# Minibinder design against an archaeal PIN domain-containing protein

A helical tyrosine, with a phenylalanine beside it, marked the binding site on this archaeal PIN domain-containing protein. Around it lay hydrophobic side chains, several glutamates, an arginine and an asparagine. The binder was a 77-residue helical miniprotein. All structures and binding outcomes here were model predictions, and experiments might show otherwise.

Target sequence: MGMVMSSQAYIIDPTVLLLYFIGNEDAKTVVENIIEEHAYGYILEPMLVELFQKMVEYFGYTVASSRLEAIKNSNIRLINVDFELIRDAGRIKASNPSMPMVYAYMIALAKKFNATIVTADTRFRVSNINIKIEYINIE

Starting binder sequence: MKLKKFTKKEKKELEKEGKKASYSIPYLEIKAIAKILYMILTGEKISEEQKEFISFHAKESPKLVKAILKIVEKELK

Co-folded model of the target and the binder:
């Protein structure tokens, strides 16, 4: 008799999807847990702009467009910015003025969904905010 | 949720076929192909972007698309 497995949720830094498409095994583990429905996965939708730009650089426009469409047709949930999220991220950034705006949004989403941020950016660290961050090893 | 998960054997075989593509097609893309093929076979409307996506993969990776299609068709019986 199988157990109900998934209560794990991720806020996905979109560069993790880039690493996944390049073949990074740690990124593959996280992404496949999501698409196998063992975990929930969320992406702040505007951050896909940077992902698409990077995918065009790596794979060319045709493959990048195909992969963006694949993400759209996956069970990864694309989160739009609303006023509640703006307020929450704004409070975080006001307390951490040098923090990039997108980090503040991801932290706000992590709190909202009780989720772990997964990222390859080791500079993404917060010492005075109670959230979980999982780092993808690019080596 | 209408389309069932691939079995472990099916996933392994499809991933192997996906790796033969020039840009290597990972499982996320395989699942997206399966979803859109399921929508086509059940008469659900698909967007122009979904049509282009399927057309691209059918042209570039016909063996993979055929393998996915067989599994999806089997589930509809």
């Amino acid at each position: 008799m199988g157990m109900v497995m998934s209560s794990q949720a991720y806020i996905i830094d979109p560069t993790v999807l880039l690493l996944y498409f390049i073949g990074n095994e740690d990124a593959k583990t996280v992404v496949e847990n999501i698409i196998e429905e063992h975990a929930y996965g969320y992406i702040l939708e505007p951050m896909l702009v940077e992902l698409f730009q990077k995918m065009v650089e790596y794979f060319g426009y045709t493959v990048a467009s195909s992969r963006l469409e694949a993400i759209k047709n996956s069970n990864i949930r694309l989160i739009n910015v609303d006023f509640e999220l703006i307020r929450d991220a704004g409070r975080i950034k006001a307390s951490n003025p040098s923090m990039p705006m997108v980090y503040a949004y991801m932290i706000a989403l992590a709190k909202k969904f009780n989720a772990t941020i997964v990222t390859a950016d080791t500079r993404f660290r917060v010492s005075n905010i109670n959230i979980k961050i999982e780092y993808i090893n690019i080596e | 949720m209408k389309l069932k998960k691939f079995t472990k054997k099916e996933k392994k075989e499809l991933e192997k076929e996906g790796k033969k593509a020039s840009y290597s097609i990972p499982y996320l893309e395989i699942k997206a192909i399966a979803k859109i093929l399921y929508m086509i076979l059940t008469g659900e409307k698909i967007s122009e972007e979904q049509k282009e996506f399927i057309s691209f993969h059918a042209k570039e990776s016909p063996k993979l698309v055929k393998a996915i299609l067989k599994i999806v068709e089997k589930e509809l019986k």

In the starting model, binder helix 2 began against the target's Tyr20 and ran past its Ile35 and Ala70 to Asn73. Helix 3 lay along the target helix bearing Thr62, Ser66 and Glu69, while helix 1 and the N-terminal loop faced the target's Glu32, Glu36 and Glu37. Each step altered the parent sequence, meaning the best design up to that point, and was compared with it.

## 1. K11Y

K11Y, in helix 1, was disfavored by the calculation. The binder's Lys11 had formed a salt bridge with the target's Glu32, which tyrosine reduced to a hydrogen bond. Binder Glu15 gained a salt bridge with target Lys28, and binder Lys31 settled against target Ile35, but neither compensated. This acidic patch probably preferred a positive partner, and the change was dropped.

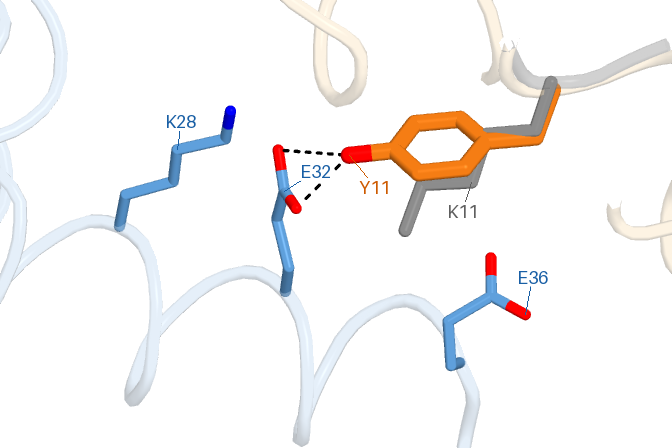
K11Y near target Lys28, Glu32 and Glu36, with the old side chain in gray, the new one in orange and target residues in blue. These views use one predicted model apiece and draw its polar contacts as dashes; the text goes by what most predictions agree on, which may be fewer bonds.

## 2. Q50L

Q50L, in helix 3, was predicted to diminish binding. Gln50 had hydrogen-bonded to the target's Asn73, whereas leucine, with no polar group to offer, rested against the target's Glu69. A new hydrogen bond from binder Lys35 to the Asn73 backbone did not rescue the design. The polar surroundings seemed better suited to glutamine, which stayed.

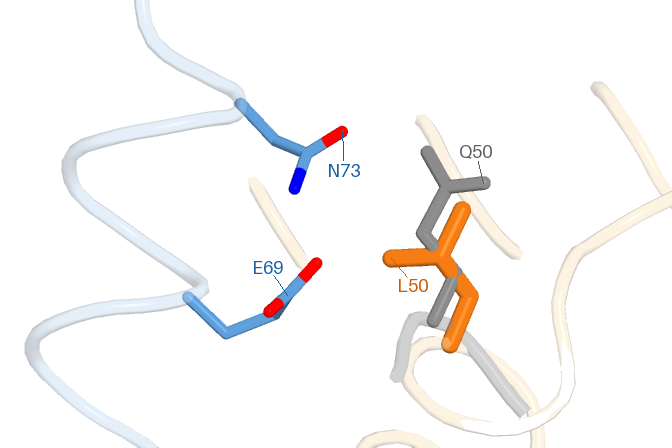
Q50L beside target Glu69 and Asn73.

## 3. K5P

The calculation was indifferent to K5P, in the N-terminal loop. Lys5 had hydrogen-bonded to the backbone of target Glu36 and leaned on target Glu37. Proline made no lasting contact, and binder Tyr27 also lost its hydrogen bond to Glu36. These peripheral interactions apparently contributed little, but removing them brought no gain, so the parent sequence stood.

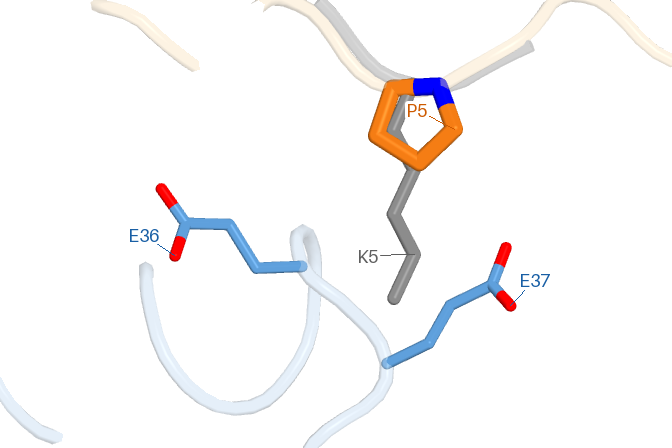
K5P near target Glu36 and Glu37.

## 4. E49M

E49M, in helix 3, left predicted binding essentially unchanged. Glutamate and methionine alike only grazed the target's Glu69. Removing a negative charge near another might have relieved repulsion, but this position was probably too far out to matter. Glu49 was retained.

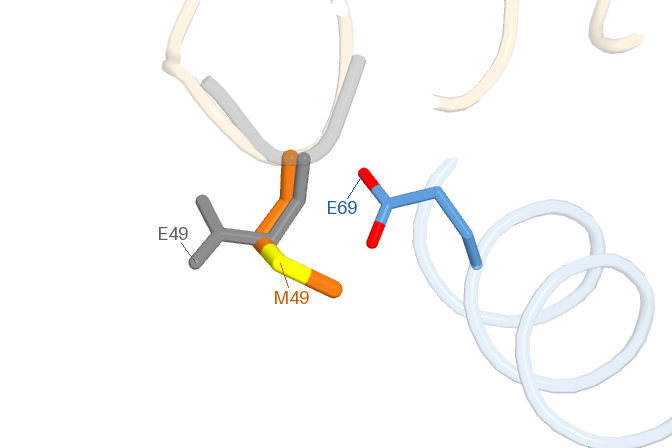
E49M near target Glu69.

## 5. P26S

P26S, in the loop just before helix 2, was predicted to boost binding. Serine sat against the target's Tyr20 and Phe21 just as proline had, so the contacts did not explain the gain. Serine often caps the start of a helix and allows more backbone freedom than proline, either of which might have helped seat helix 2. The variant became the parent sequence.

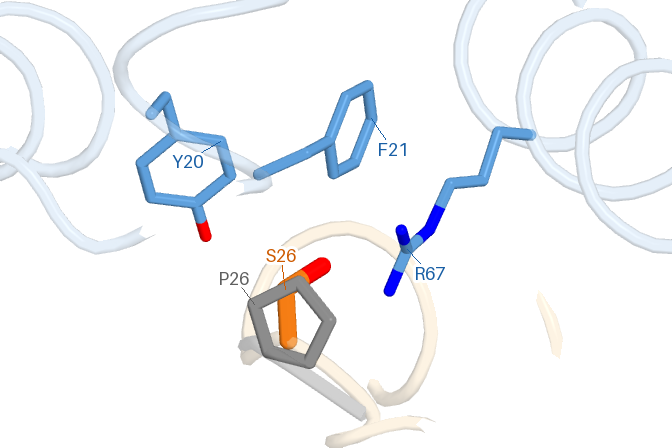
P26S with target Tyr20, Phe21 and Arg67.

## 6. Y27W, L28F and E29H

Together, Y27W, L28F and E29H, at the start of helix 2, were strongly disfavored by the calculation. In the parent sequence, the backbones of Tyr27 and Leu28 had hydrogen-bonded to target Tyr20, both side chains had pressed against target Ile35, and Glu29 had formed a salt bridge with target Arg67. The variant could not be placed reliably on the target. Larger rings may have crowded a close fit while histidine gave up the negative charge, though no single change could be blamed. All were discarded.

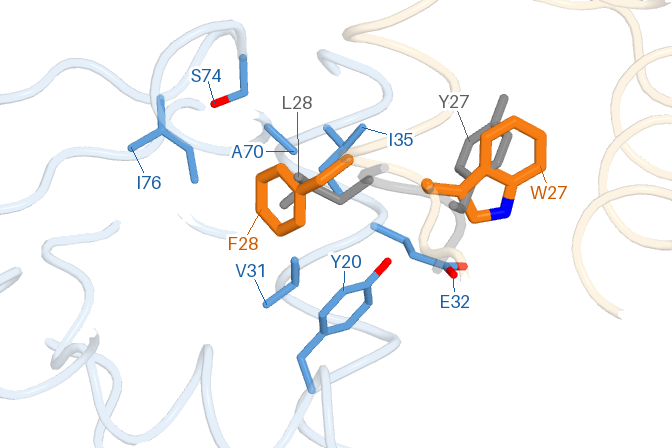
L28F and Y27W with target residues including Tyr20, Glu32, Ile35 and Ala70.

## 7. E15Q

E15Q, in helix 1, was computed to be neutral. Glu15 had sat close to the like-charged target Glu32, and glutamine turned that encounter into a hydrogen bond. Binder Lys31 also came to rest on target Ile35. The tidier chemistry brought no advantage, perhaps because water already screened the repulsion, and the change was not kept.

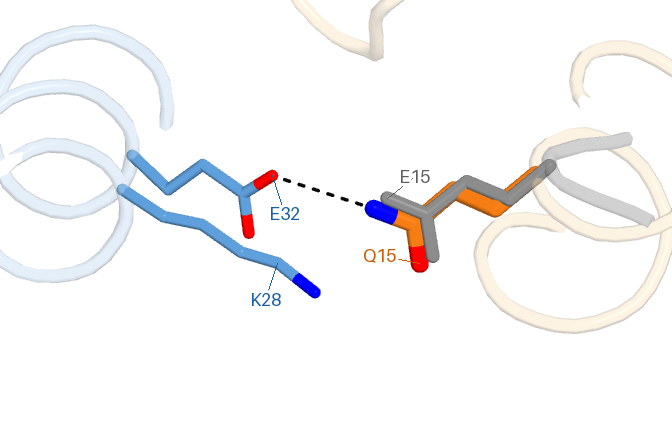
E15Q near target Lys28 and Glu32.

## 8. S24G, K31R and I36V

The combination of S24G, K31R and I36V outperformed the parent sequence in silico. In the loop, Gly24 preserved the hydrogen bond to target Arg67, which came from the backbone and needed no side chain. In helix 2, Arg31 lay against target Ile35, which lysine had only brushed, and the smaller Val36 maintained contact with target Asn73.

Elsewhere, binder Lys11 added a salt bridge and close contact with target Glu36, and binder Leu28 reached target Ile71. Binder Tyr27 lost its contact with target Glu32 and its hydrogen bond to Glu36. This suggested a subtle reseating of the binder, but the credit could not be divided among the changes. All three joined Ser26 in the new parent sequence.

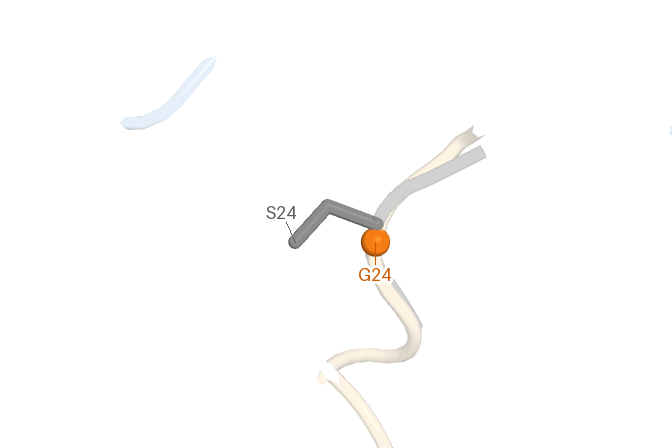
S24G, with no target residue near enough to be drawn.

## 9. Q50L

On the updated parent sequence, Q50L was expected to hurt binding. Leucine again traded the hydrogen bond with target Asn73 for contact with target Glu69, and this time binder Ala32 and Val36 lost touch with Asn73 too. The same result in two backgrounds strengthened the case for a polar partner here, and Gln50 remained.

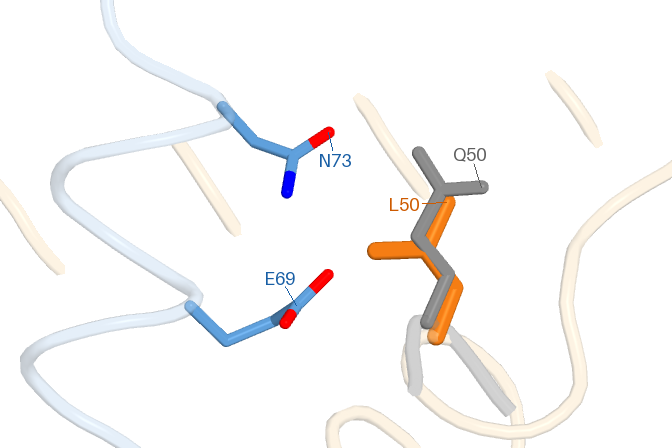
Q50L with target Glu69 and Asn73.

## 10. K35P, S47A and F53M

K35P, S47A and F53M were jointly computed to be highly unfavorable. Lys35 had rested on target Asn73, which proline scarcely reached, and Ala47 lost a marginal loop contact with target Glu69. In helix 3, Met53 kept the phenylalanine's contacts with target Glu69 and Ala70 but not with Ser66. Binder Leu28 also slipped off target Ser74, and new contacts from binder Tyr27 and Arg31 did not offset the losses. Proline may have distorted helix 2, and methionine may have covered less surface than the ring, but their effects were not separated. The set was rejected.

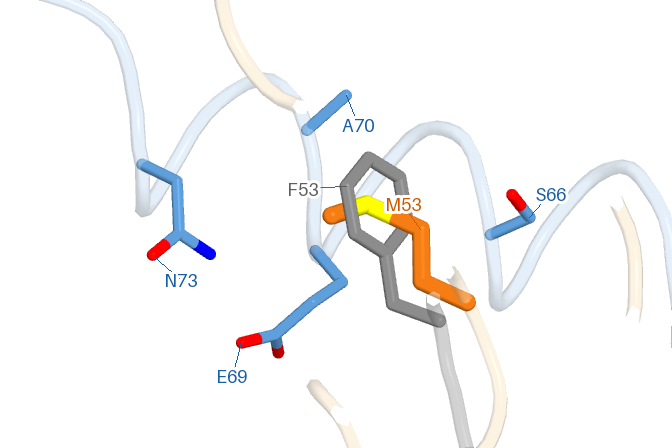
F53M with target Ser66, Glu69, Ala70 and Asn73.

## 11. E29Q

E29Q, in helix 2, underperformed in silico. Glu29 had lain along the target's Arg67 and formed a salt bridge with it. Glutamine lost both interactions and touched target Ala70 instead. Because the two side chains are nearly the same size, the missing negative charge was the likely cause. Glu29 was kept.

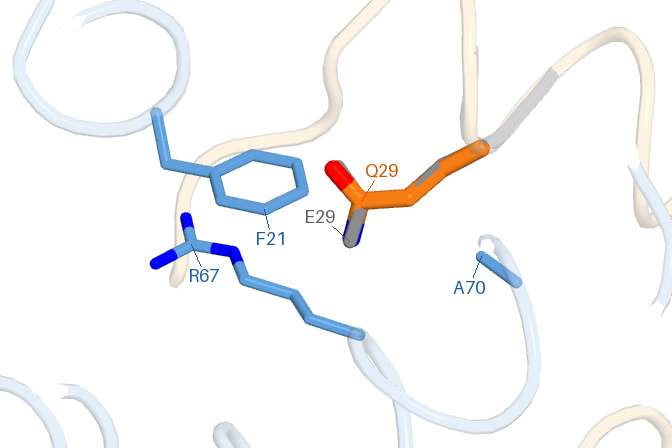
E29Q with target Phe21, Arg67 and Ala70.

## 12. E15K, E29Y and F53T

E15K, E29Y and F53T were predicted to diminish binding sharply. No dependable binding arrangement emerged, so there were no new contacts to interpret. Lysine at binder position 15 could in principle have complemented target Glu32. However, tyrosine removed the charge that had paired with target Arg67, and threonine replaced the ring that had covered target Ser66, Glu69 and Ala70. Those combined losses plausibly undid the interface, and the parent sequence was unchanged.

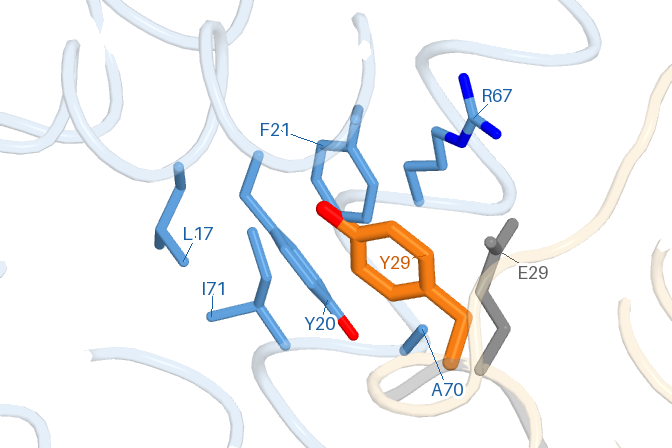
E29Y laid onto the earlier design's pose, with target residues including Tyr20, Phe21, Arg67 and Ala70.

## 13. K11R

K11R neither helped nor hurt in the calculation. Lys11 had bridged target Glu32 and Glu36, while arginine paired only with Glu32. Binder Tyr27 regained its hydrogen bond to Glu36, and binder Leu28 lost contact with target Ile71. Set beside K11Y, this suggested that positive charge mattered more than the side chain carrying it. Lysine stayed.

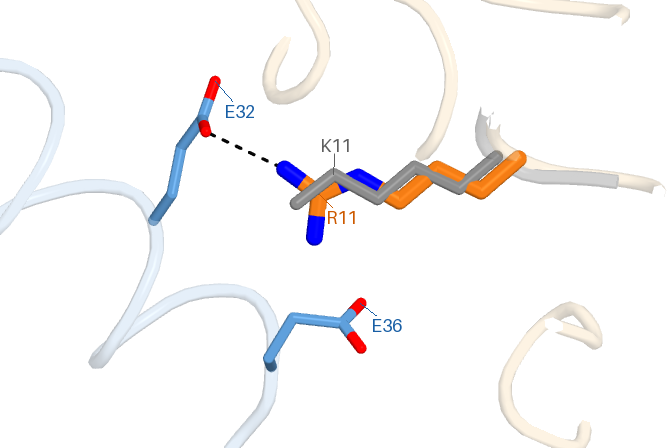
K11R beside target Glu32 and Glu36.

## 14. K5Y

The calculation disfavored K5Y. Tyrosine gave up the lysine's hydrogen bond to the backbone of target Glu36, but lay against Glu36 and Glu37 and hydrogen-bonded to the latter. Meanwhile, binder Lys11, Leu28 and Val36 lost packing against target Glu36, Ile71 and Asn73, respectively. Since proline had been tolerated here, losing lysine was an unlikely explanation; the bulky ring may instead have nudged the binder out of position. The change was dropped.

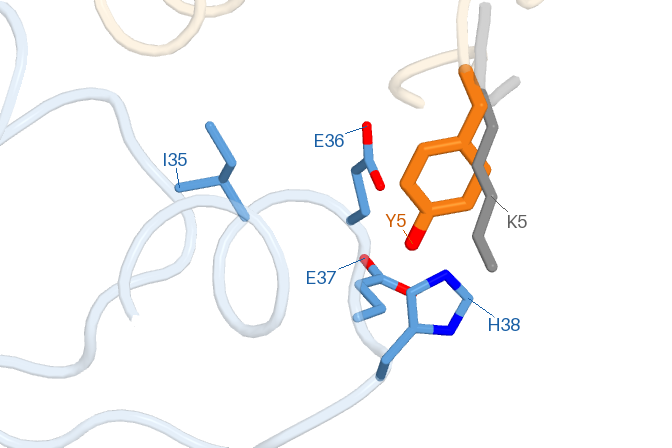
K5Y with target Ile35, Glu36, Glu37 and His38.

## 15. L28Q, S47N and F53E

The calculation strongly disfavored the set L28Q, S47N and F53E. Leu28 had nestled among the target's Tyr20, Ile35, Ala70, Ile71 and Ser74, and Phe53 had covered Ala70 from helix 3, whereas Ser47 had been peripheral. The variant had no reliably modelled position on the target. Polar groups in two hydrophobic positions, including an acid near target Glu69, were a plausible joint cause. None of the changes was retained.

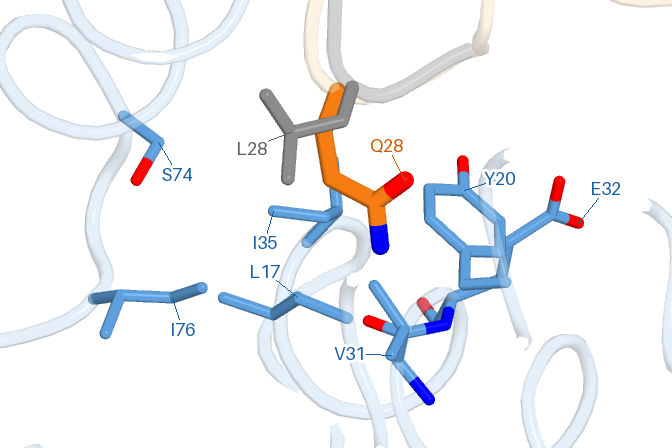
L28Q laid onto the earlier design's pose, with target residues including Leu17, Tyr20, Ile35 and Ser74.

## 16. E29D, V36T and F56Y

Although individually conservative, E29D, V36T and F56Y were together expected to hurt binding severely. Asp29 kept the salt bridge with target Arg67 but no longer lay along it, and binder Tyr23 lost its backbone hydrogen bond to that arginine. Thr36 hardly reached target Asn73, while Tyr56 met target Thr62 and Ser66 as phenylalanine had. The shorter acid may have loosened the fit around Arg67, but it was not tested alone, and the contacts only partly explained so large a drop. The parent sequence stood.

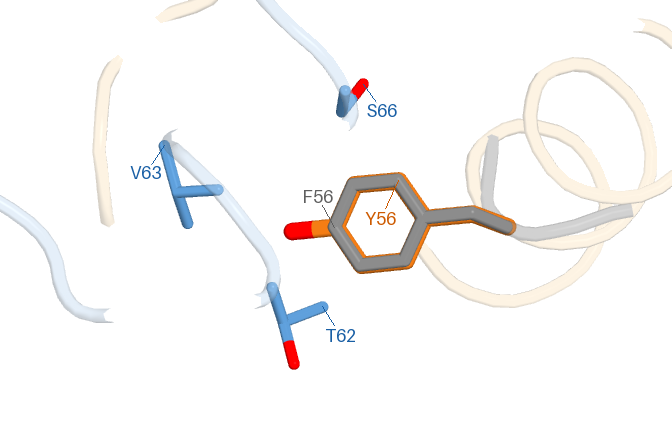
F56Y with target Thr62, Val63 and Ser66.

## 17. K11R, L28A and E49L

K11R, L28A and E49L underperformed in silico as a group. Ala28 kept the backbone hydrogen bond to target Tyr20 and contact with Tyr20 and Ile35, but fell short of Ala70, Ile71 and Ser74. Arg11 again paired only with target Glu32, and Leu49 remained at the fringe of target Glu69. Binder Tyr27 recovered contacts with target Glu32 and Glu36, while binder Ala32 left target Asn73. K11R alone had been neutral, as had E49M, so an underfilled pocket at position 28 was the likeliest cause. The set was discarded.

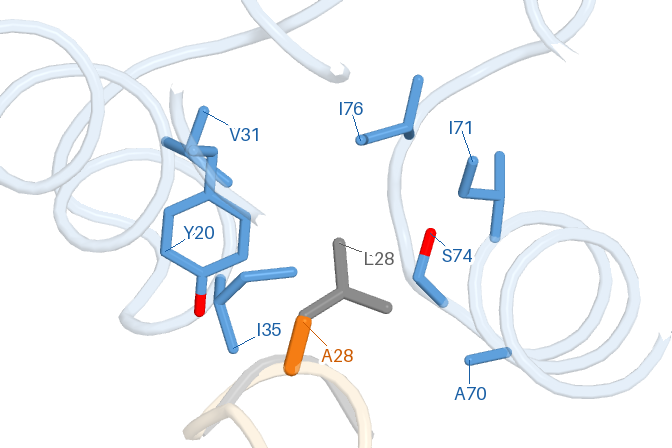
L28A with target residues including Tyr20, Ile35, Ala70, Ile71 and Ser74.

## The final design

The best design came from step 8 and carried S24G, P26S, K31R and I36V. The calculation favored it over the start by a wide margin and modelled its interface with confidence.

Final binder sequence: MKLKKFTKKEKKELEKEGKKASYGISYLEIRAIAKVLYMILTGEKISEEQKEFISFHAKESPKLVKAILKIVEKELK

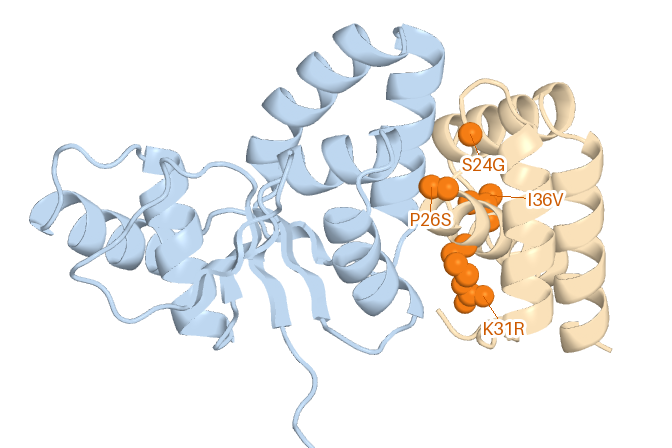
The whole final complex, with the target in pale blue, the binder in pale orange and the side chains that differ from the start as orange spheres.

## What the predictions favored

The predictions favored a binder centered on target Tyr20 and the neighboring hydrophobic surface. Binder positions 27 and 28 offered backbone hydrogen bonds to that tyrosine, and Leu28 filled the pocket between target Ile35, Ala70 and Ile71. Phe53 covered the adjoining helix, with Phe56 and His57 beside target Ser66. Every variant replacing Leu28 or Phe53 fared worse, although each carried other changes too.

Single changes supported a glutamate at binder position 29 for target Arg67, a hydrogen-bonding glutamine at 50 for target Asn73, a lysine or arginine at 11 for target Glu32, and serine over proline at 26. Gly24, Arg31 and Val36 were favored as a group. Binder positions 15 and 49 tolerated the single changes tried.

The calculations argued against removing the charge at binder position 11 or 29, putting leucine at 50, or adding an aromatic ring at 5. With less certainty, they also discouraged proline within helix 2, shortening Glu29, and making the hydrophobic side chains at 28 and 53 smaller or polar.